The nanobody covered a surface of cytochrome C biogenesis protein CcdA where loops met strands and helices. The patch combined exposed aromatic rings, several acidic side chains and stretches of backbone available for hydrogen bonding. All structures and effects on binding described here were computed, and none was measured.

The target sequence was: MTQTMAEFLEVRTTIDSEEGARRIAQQLVEQRLAACVQISGPIQSVYWWQGAIEQAQEWLCSAKTRADLYSAVEQAIRAAHSYEEPEIIAVPLAAGSEGYLRWLTAETTRPTSDNPQ

The starting nanobody was: QVQLVETGGGLVQPGGSLRLSCTASGFTFSDFRMNWVRQAPGKGLEWLSLIKSGGGLTSYADSVKGRFTISRDNAKNTLYLQMNSLQPDDTAVYFCARAKTRTRSPLTRDKYHWGQGTQVTVSS

Predicted complex (target, then binder):
């Protein structure tokens, strides 16, 4: 059964260093908040900031996770992010292969390496 | 008006340590991430480190990672840089800086509020 539409998300954030992107990715996976985080970049970003158009080179993190983890994912990204107000948005997975979604669920349901007691 | 005042520079022998301080006024210091930047003689600006407003995240340039530690005391409106294992290549004017931009790049005079800088000289 593929009740995948609202059940899974790709959460996206961008950051101004590859090291920062790797830090975010590592922390999300270690905490079982994402099954996979893909890092793309460099990309060029153009946006208004404090009254001026800013251009910046950034790296994109794309995290695959369960929808019910969104708030925890957002909080973990904020904690690891160098920006005061980072972009953090989510895109629902409209579909996914059954084996992949089963794996995604498994890797985001297992306990962390911390002592559960 | 934003004011940043660096202190703690001086002459130190190779392998030595120094701690720089930057006192901030004219803005709510605890709301802003802060940076250390240096300019060696005859060279451009080099970004060194940042720290988020709450102090929970720090980041470092590869050239200083493991040797320098950024910290802040929001109650005292003060930013710090602990510099260990100093070498002659660390000789520079060190600046405390608050970015006007969302990212730390580009590193230009008009994109930051700057202090006057403090001279660090590493020489035997």
């Amino acid at each position: 059964m593929t009740q995948t539409m609202a059940e899974f998300l790709e959460v996206r954030t961008t950051i101004d260093s590859e090291e920062g992107a790797r830090r975010i990715a590592q922390q999300l996976v270690e905490q079982r908040l994402a099954a996979c985080v893909q890092i793309s970049g460099p990309i060029q970003s153009v946006y208004w900031w404090q009254g001026a158009i800013e251009q910046a080179q950034e790296w994109l993190c794309s995290a695959k996770t369960r929808a019910d983890l969104y708030s925890a994912v957002e909080q973990a990204i904020r904690a690891a992010h160098s920006y005061e107000e980072p972009e953090i948005i989510a895109v629902p997975l409209a579909a996914g292969s059954e084996g992949y979604l089963r794996w995604l669920t498994a890797e985001t349901t297992r306990p962390t390496s911390d002592n559960p007691q | 008006q934003v004011q940043l005042v660096e202190t703690g520079g001086g002459l130190v022998q190779p392998g030595g340590s120094l701690r720089l301080s930057c006192t901030a006024s004219g803005f709510t210091f605890s709301d802003f991430r802060m940076n250390w930047v240096r300019q060696a003689p005859g060279k451009g600006l080099e970004w060194l480190s940042l720290i988020k407003s709450g102090g929970g995240l720090t980041s470092y340039a590869d050239s200083v990672k493991g040797r320098f530690t950024i910290s802040r005391d929001n109650a005292k409106n003060t930013l710090y840089l602990q510099m260990n294992s100093l070498q002659p290549d660390d000789t520079a004017v060190y600046f405390c800086a608050r970015a006007k931009t969302r990212t730390r790049s580009p590193l230009t005079r008009d994109k930051y509020h700057w202090g006057q800088g403090t001279q660090v000289t590493v020489s035997s």

Residues were numbered sequentially along each chain, without an antibody scheme. In the starting model, the binder's R33 in CDR1 and L50, K52, S53 and L57 in CDR2 lay along the target segment from R78 to E84. Binder residues 100 to 104, in CDR3, reached across a neighbouring area that included the target's D16, Y47, W49, E54, E58 and Y83. Each round altered the baseline, meaning the best design up to that point, and was ranked against it. All changes were made in the binder.

Round 1 introduced R104Y, which was predicted to leave binding about the same. Tyrosine, like arginine, hydrogen-bonded to the target's D16 through its backbone. Such a bond does not require a particular side chain, which probably explained the tolerance. The starting design remained the baseline.

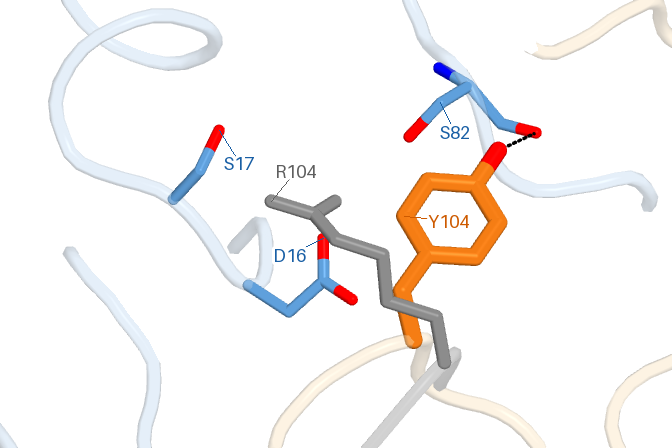
R104Y is shown near the target's D16, S17 and S82, with the old side chain in gray, the new one in orange and target residues in blue. Each close-up shows one of several predicted models, with close polar atoms joined by dashes; the discussion ignores those that don't recur across predictions.

Round 2 combined F32R with R104N and was predicted to improve binding greatly. F32 had only grazed the target's E84, whereas R32 formed a salt bridge with it. The binder's R33 also paired with E84, giving up a hydrogen bond to the target's S82 backbone, and binder S53 lost its bonds to E84. N104 kept the backbone bond to target D16. The added charge pairing was the likelier source of the gain, although neither change was tested alone. Both entered the baseline.

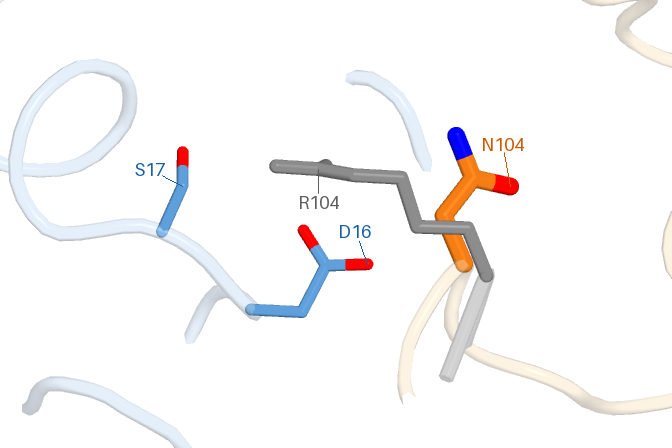
R104N is shown beside the target's D16 and S17.

With R102V, round 3 underperformed the new baseline in silico by a wide margin. R102 had rested against the target's Y47, W49 and Y83, formed a salt bridge with E58 and bonded through its backbone to E54. Valine has neither the reach nor the charge to reproduce that arrangement. The variant could not be placed reliably on the target and was dropped.

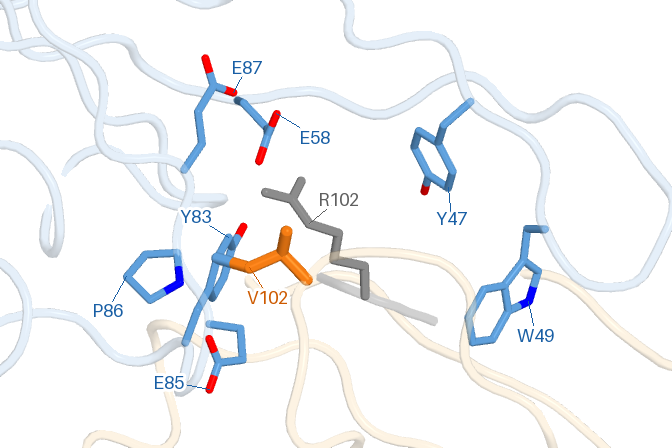
R102V is shown among target residues including Y47, W49, E58 and Y83.

Round 4 tested R102D, which was predicted to destabilize the complex severely. No dependable binding geometry emerged, so the new contacts were unknown. Aspartate presumably lost the broad contact with the aromatic rings while bringing a negative charge into an already acidic area. Arginine was retained.

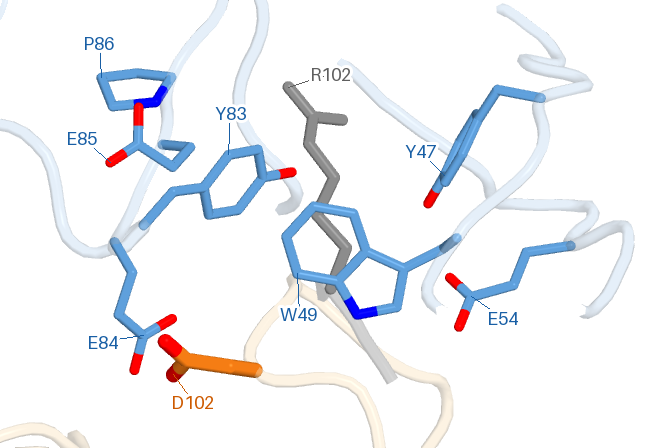
R102D is laid onto the earlier design's pose, near the target's Y47, W49, E54 and Y83.

In round 5, L57I and R102T together were predicted to impair binding greatly. L57 had lain against the target's R23, A80, H81 and S82, but the variant's placement was too uncertain to show whether isoleucine could do likewise. Given the preceding rounds, losing R102 could have sufficed to explain the result. Neither change was kept.

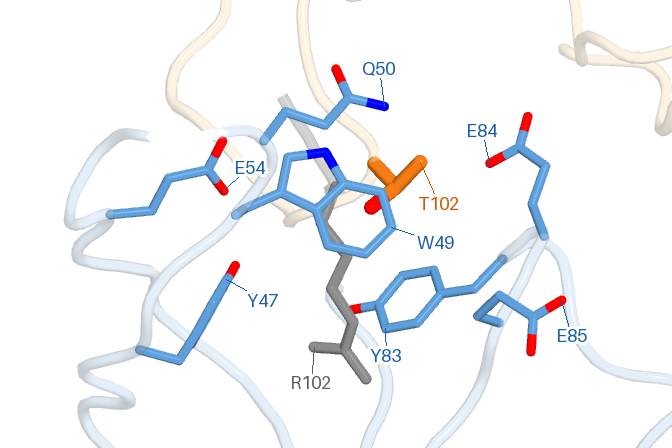
R102T is superimposed on the earlier design's pose, with the target's Y47, W49, E54 and Y83 nearby.

Round 6 paired T103S with N104I and markedly underperformed in silico. T103 had nestled against the target's D16 and Y83; the smaller serine instead made hydrogen bonds to E54 and the backbone of Q57. I104 preserved the backbone bond to D16, but the binder's R32 and R33 lost their salt bridges to target E84. The new polar contacts apparently did not repay these losses, and the baseline stood.

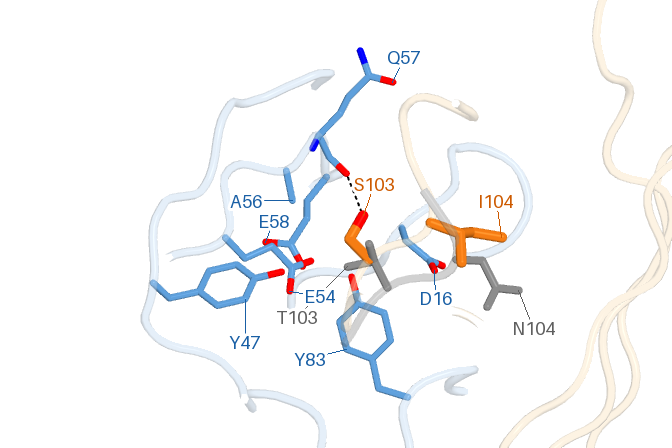
T103S and N104I are shown with target residues including D16, E54, Q57 and Y83.

The changes in round 7, L57Q and T103L, were predicted to destabilize the complex substantially. Glutamine exchanged leucine's packing against target R23 and A80 to S82 for contact with A79 and a hydrogen bond to the R78 backbone. L103 still met the target's D16 and Y83 and added A56. Although binder K52 gained contacts, the CDR1 salt bridges to E84 disappeared again. The cost could not be assigned to either change, and both were discarded.

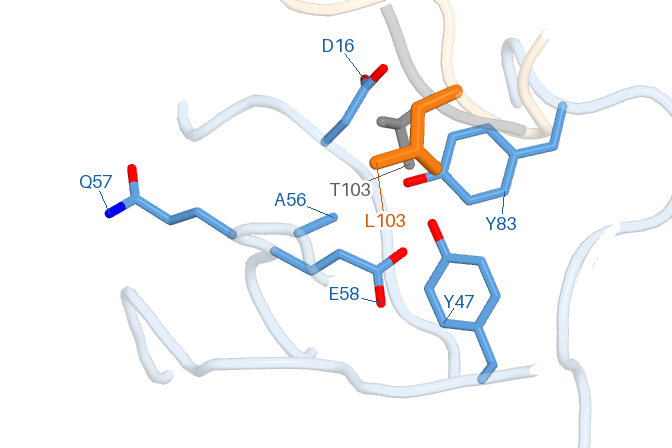
T103L is shown near the target's D16, A56 and Y83.

Round 8 brought together T103G and N104I and was predicted to impair binding. Glycine, lacking a side chain, made only faint contact with the target's D16 and Y83, while I104 held its backbone bond to D16. The salt bridges to target E84 were lost, and new bonds from binder R33 and K52 to the target backbone seemingly failed to compensate. The baseline was unchanged.

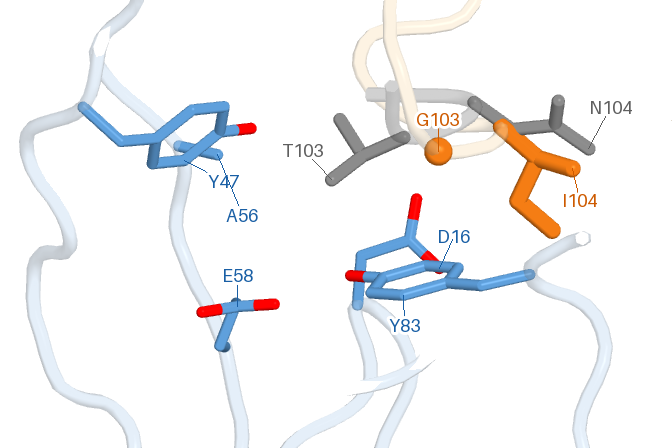
T103G and N104I are shown with the target's D16, Y47, A56, E58 and Y83.

In round 9, the variant carrying T101G and P106G underperformed heavily in silico. T101 had leaned on the target's E54, which glycine scarcely reached, and position 106 had no persistent target contact before or after. Binder S105 gained contacts with target Q57, but R32 lost its salt bridge to E84. Replacing a branched residue and a rigid proline with glycines may have made CDR3 too flexible. The pair was set aside.

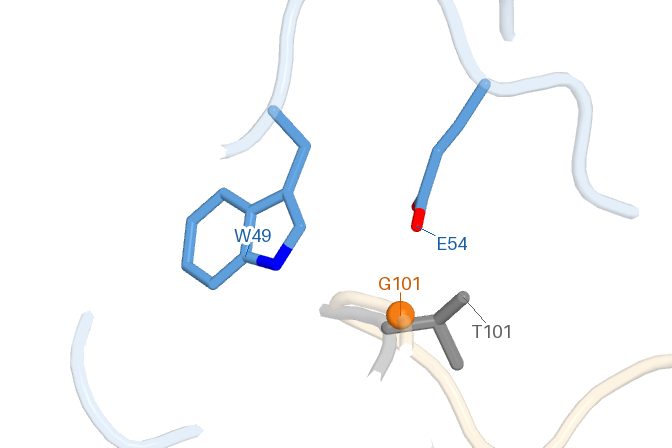
T101G is shown next to the target's W49 and E54.

Round 10 made the single change L50K, which was predicted to impair binding sharply. Leucine had sat against the target's S82, whereas lysine found no lasting partner, and binder L57 lost contact with target A80 and H81. A flexible, charged side chain probably disturbed the local packing, despite the acidic character of the wider surface. L50 stayed.

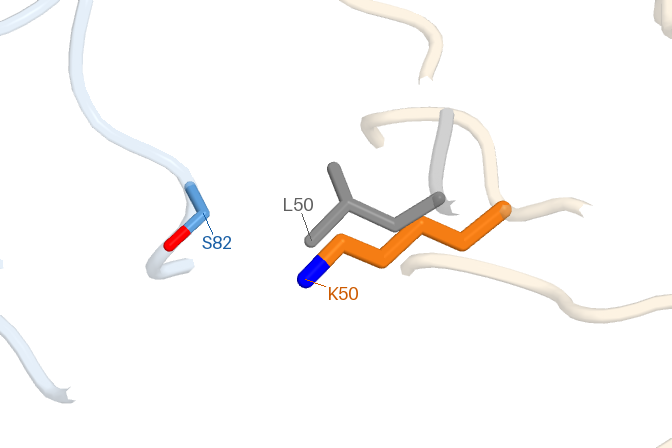
L50K is shown beside the target's S82.

Round 11 introduced S105R, which was predicted to stabilize the complex. Serine had only brushed the target's D16, while R105 hydrogen-bonded to it through its backbone. Arginine may have favored a loop conformation that presented this bond, and its charge may have suited the acidic surroundings, although no salt bridge appeared. S105R joined F32R and R104N in the baseline.

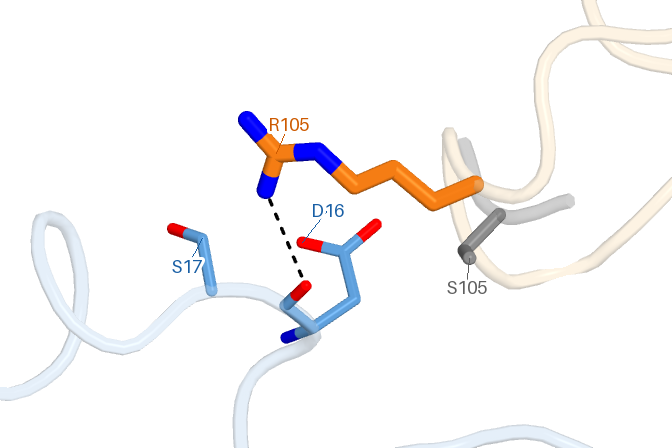
S105R is shown alongside the target's D16 and S17.

Tested alone in round 12, T103G performed about as well in silico as this updated baseline. Packing against the target's D16 and Y83 faded and binder R105 lost its bond to D16, but the backbone of binder K100 gained a bond to target W49, perhaps offsetting the loss. This cast suspicion on N104I in round 8, though the baselines differed. T103G was not carried forward.

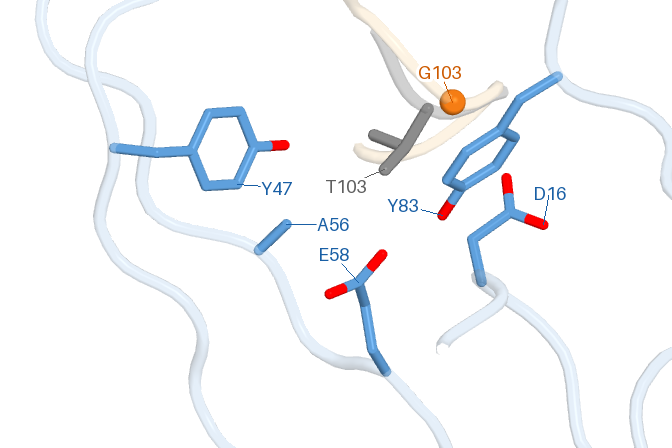
T103G is shown among the target's D16, Y47, A56, E58 and Y83.

For R102N in round 13, binding was predicted to be severely impaired. The modelling gave no trustworthy arrangement of the complex. Asparagine can form hydrogen bonds, but it is short and neutral, and probably could neither span the target's aromatic cluster nor replace the salt bridge to E58. The baseline kept R102.

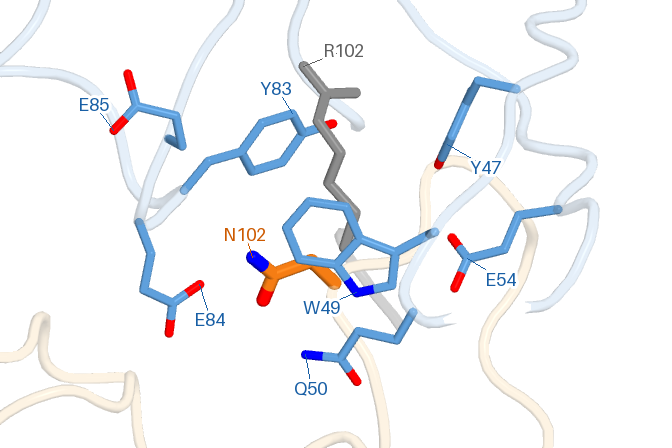
R102N is laid onto the earlier design's pose, beside the target's Y47, W49, E54 and Y83.

Round 14 tested R102W, which also underperformed greatly in silico. Tryptophan offered a large, flat ring that might in principle have suited the target's Y47, W49 and Y83, yet the binder's position was left unresolved. Bulk and aromaticity apparently could not substitute for arginine's shape and positive charge, and the change was rejected.

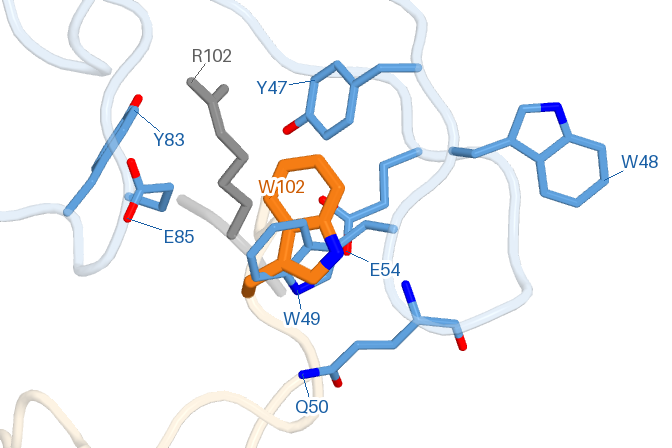
R102W is superimposed on the earlier design's pose, among target residues including Y47, W49 and Y83.

In round 15, R33F was predicted to leave the stability of the complex essentially unchanged. Phenylalanine surrendered the salt bridge to target E84 but kept the backbone bond and lay against S82, Y83 and E84. Binder R32 added packing against E84, while L57 lost contact with target R23 and S82. The ring's broader contact plausibly balanced the lost charge, with R32 still there to pair with E84. The baseline retained R33.

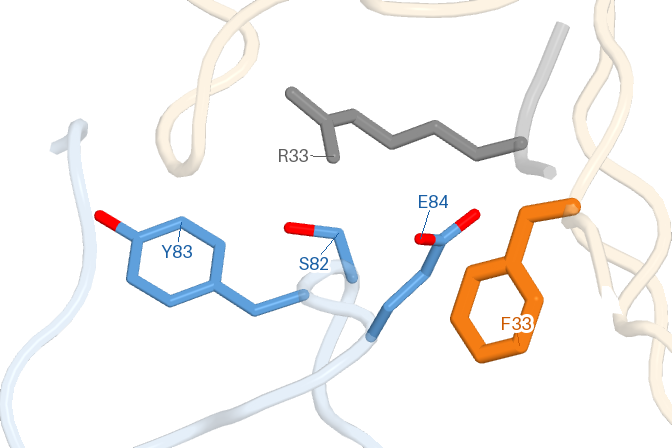
R33F is shown with the target's S82, Y83 and E84.

Round 16 combined R102Y with N104D and was predicted to destabilize the complex greatly. Neither new residue could be located with confidence. The result matched every other replacement of R102; aspartate might also have been repelled by the target's D16, but its share could not be separated. Neither change was adopted.

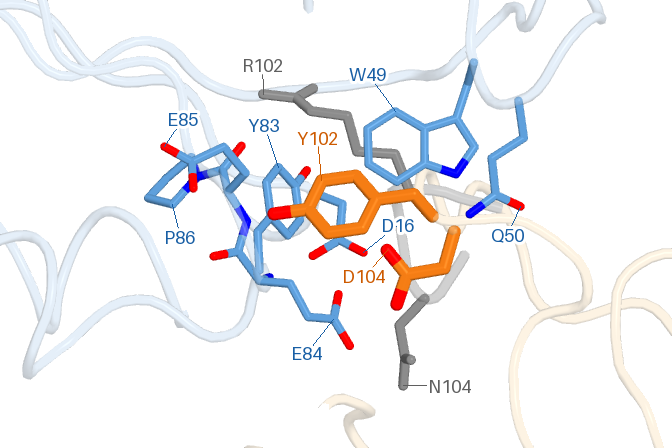
R102Y and N104D are laid onto the earlier design's pose, near the target's D16, W49, Y83 and E84.

With R32N and T103I, round 17 underperformed the baseline by a large margin in silico. N32 hardly reached the target's E84, where arginine had formed a salt bridge. I103 maintained contact with target D16 and Y83 and added A56, but the binder shifted, and its L57 left target R23 and S82 for A79. Losing the charge pair was a plausible cause, though the bulkier isoleucine may have contributed. The baseline held.

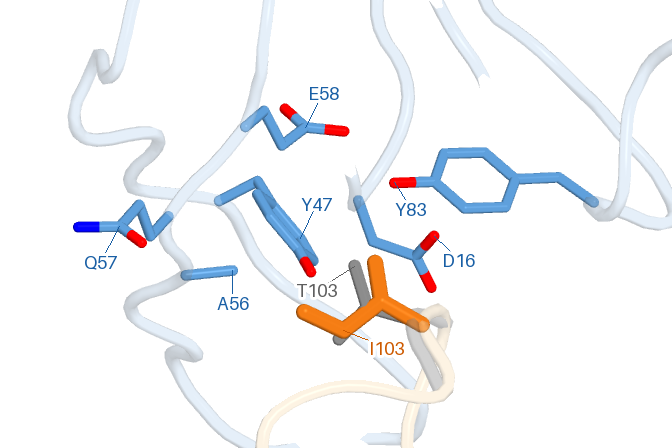
T103I is shown with target residues including D16, A56 and Y83.

Round 18 paired R32T with R105Y and was predicted to impair binding strongly. Threonine made little contact with the target's E84, and the salt bridge from binder R33 vanished along with that from R32. Y105 rested on target D16 and S17 in place of the earlier backbone bond. New contacts from binder K52 and S53 apparently did not make up the difference, and both changes were discarded.

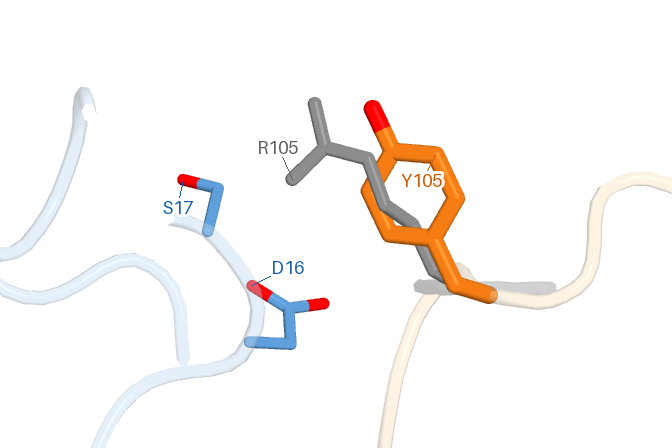
R105Y is shown next to the target's D16 and S17.

The best design overall was the baseline established in round 11, which carried F32R, R104N and S105R. It far outperformed the starting nanobody in silico, and its interface was predicted with moderate confidence.

Its sequence was: QVQLVETGGGLVQPGGSLRLSCTASGFTFSDRRMNWVRQAPGKGLEWLSLIKSGGGLTSYADSVKGRFTISRDNAKNTLYLQMNSLQPDDTAVYFCARAKTRTNRPLTRDKYHWGQGTQVTVSS

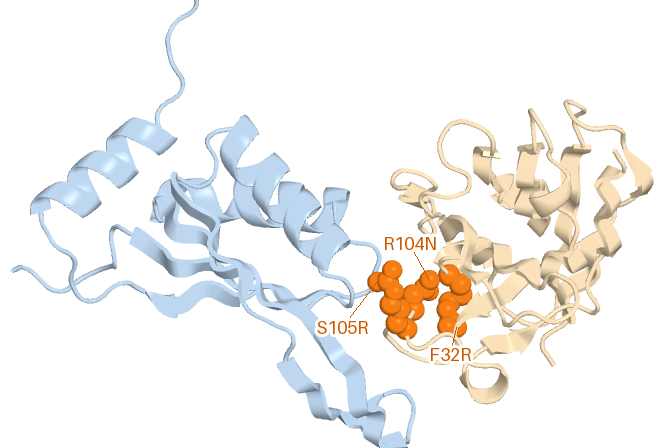
The whole final complex is shown with the target in pale blue, the binder in pale orange and the side chains that differ from the start as orange spheres.

Taken together, the predictions favored a binder that placed positive charge at specific points on this acidic, aromatic surface. The clearest preference was for arginine at binder position 102, lying against the target's Y47, W49 and Y83 while pairing with E58. Every variant with a small, polar, acidic or aromatic replacement ranked far lower. Arginine at position 32, opposite target E84, was also favored: every variant that lost this salt bridge underperformed, although the evidence came entirely from combined changes. Arginine at 105 gave a predicted gain on its own, accompanied by a backbone bond to target D16.

Around these positions, the models favored keeping leucine at 50 against target S82, where lysine was costly. L57, T101 and P106 were changed only in pairs, so retaining them was the cautious reading. There was more latitude at 33, which accepted arginine or phenylalanine, at 103, which tolerated glycine once R105 was present, and at 104, which bonded through its backbone, though both variants with isoleucine there fared poorly. The predictions argued chiefly against replacing R102, leaving target E84 without a positive partner, putting charge into the packing at position 50, and introducing glycines at 101 and 106 together.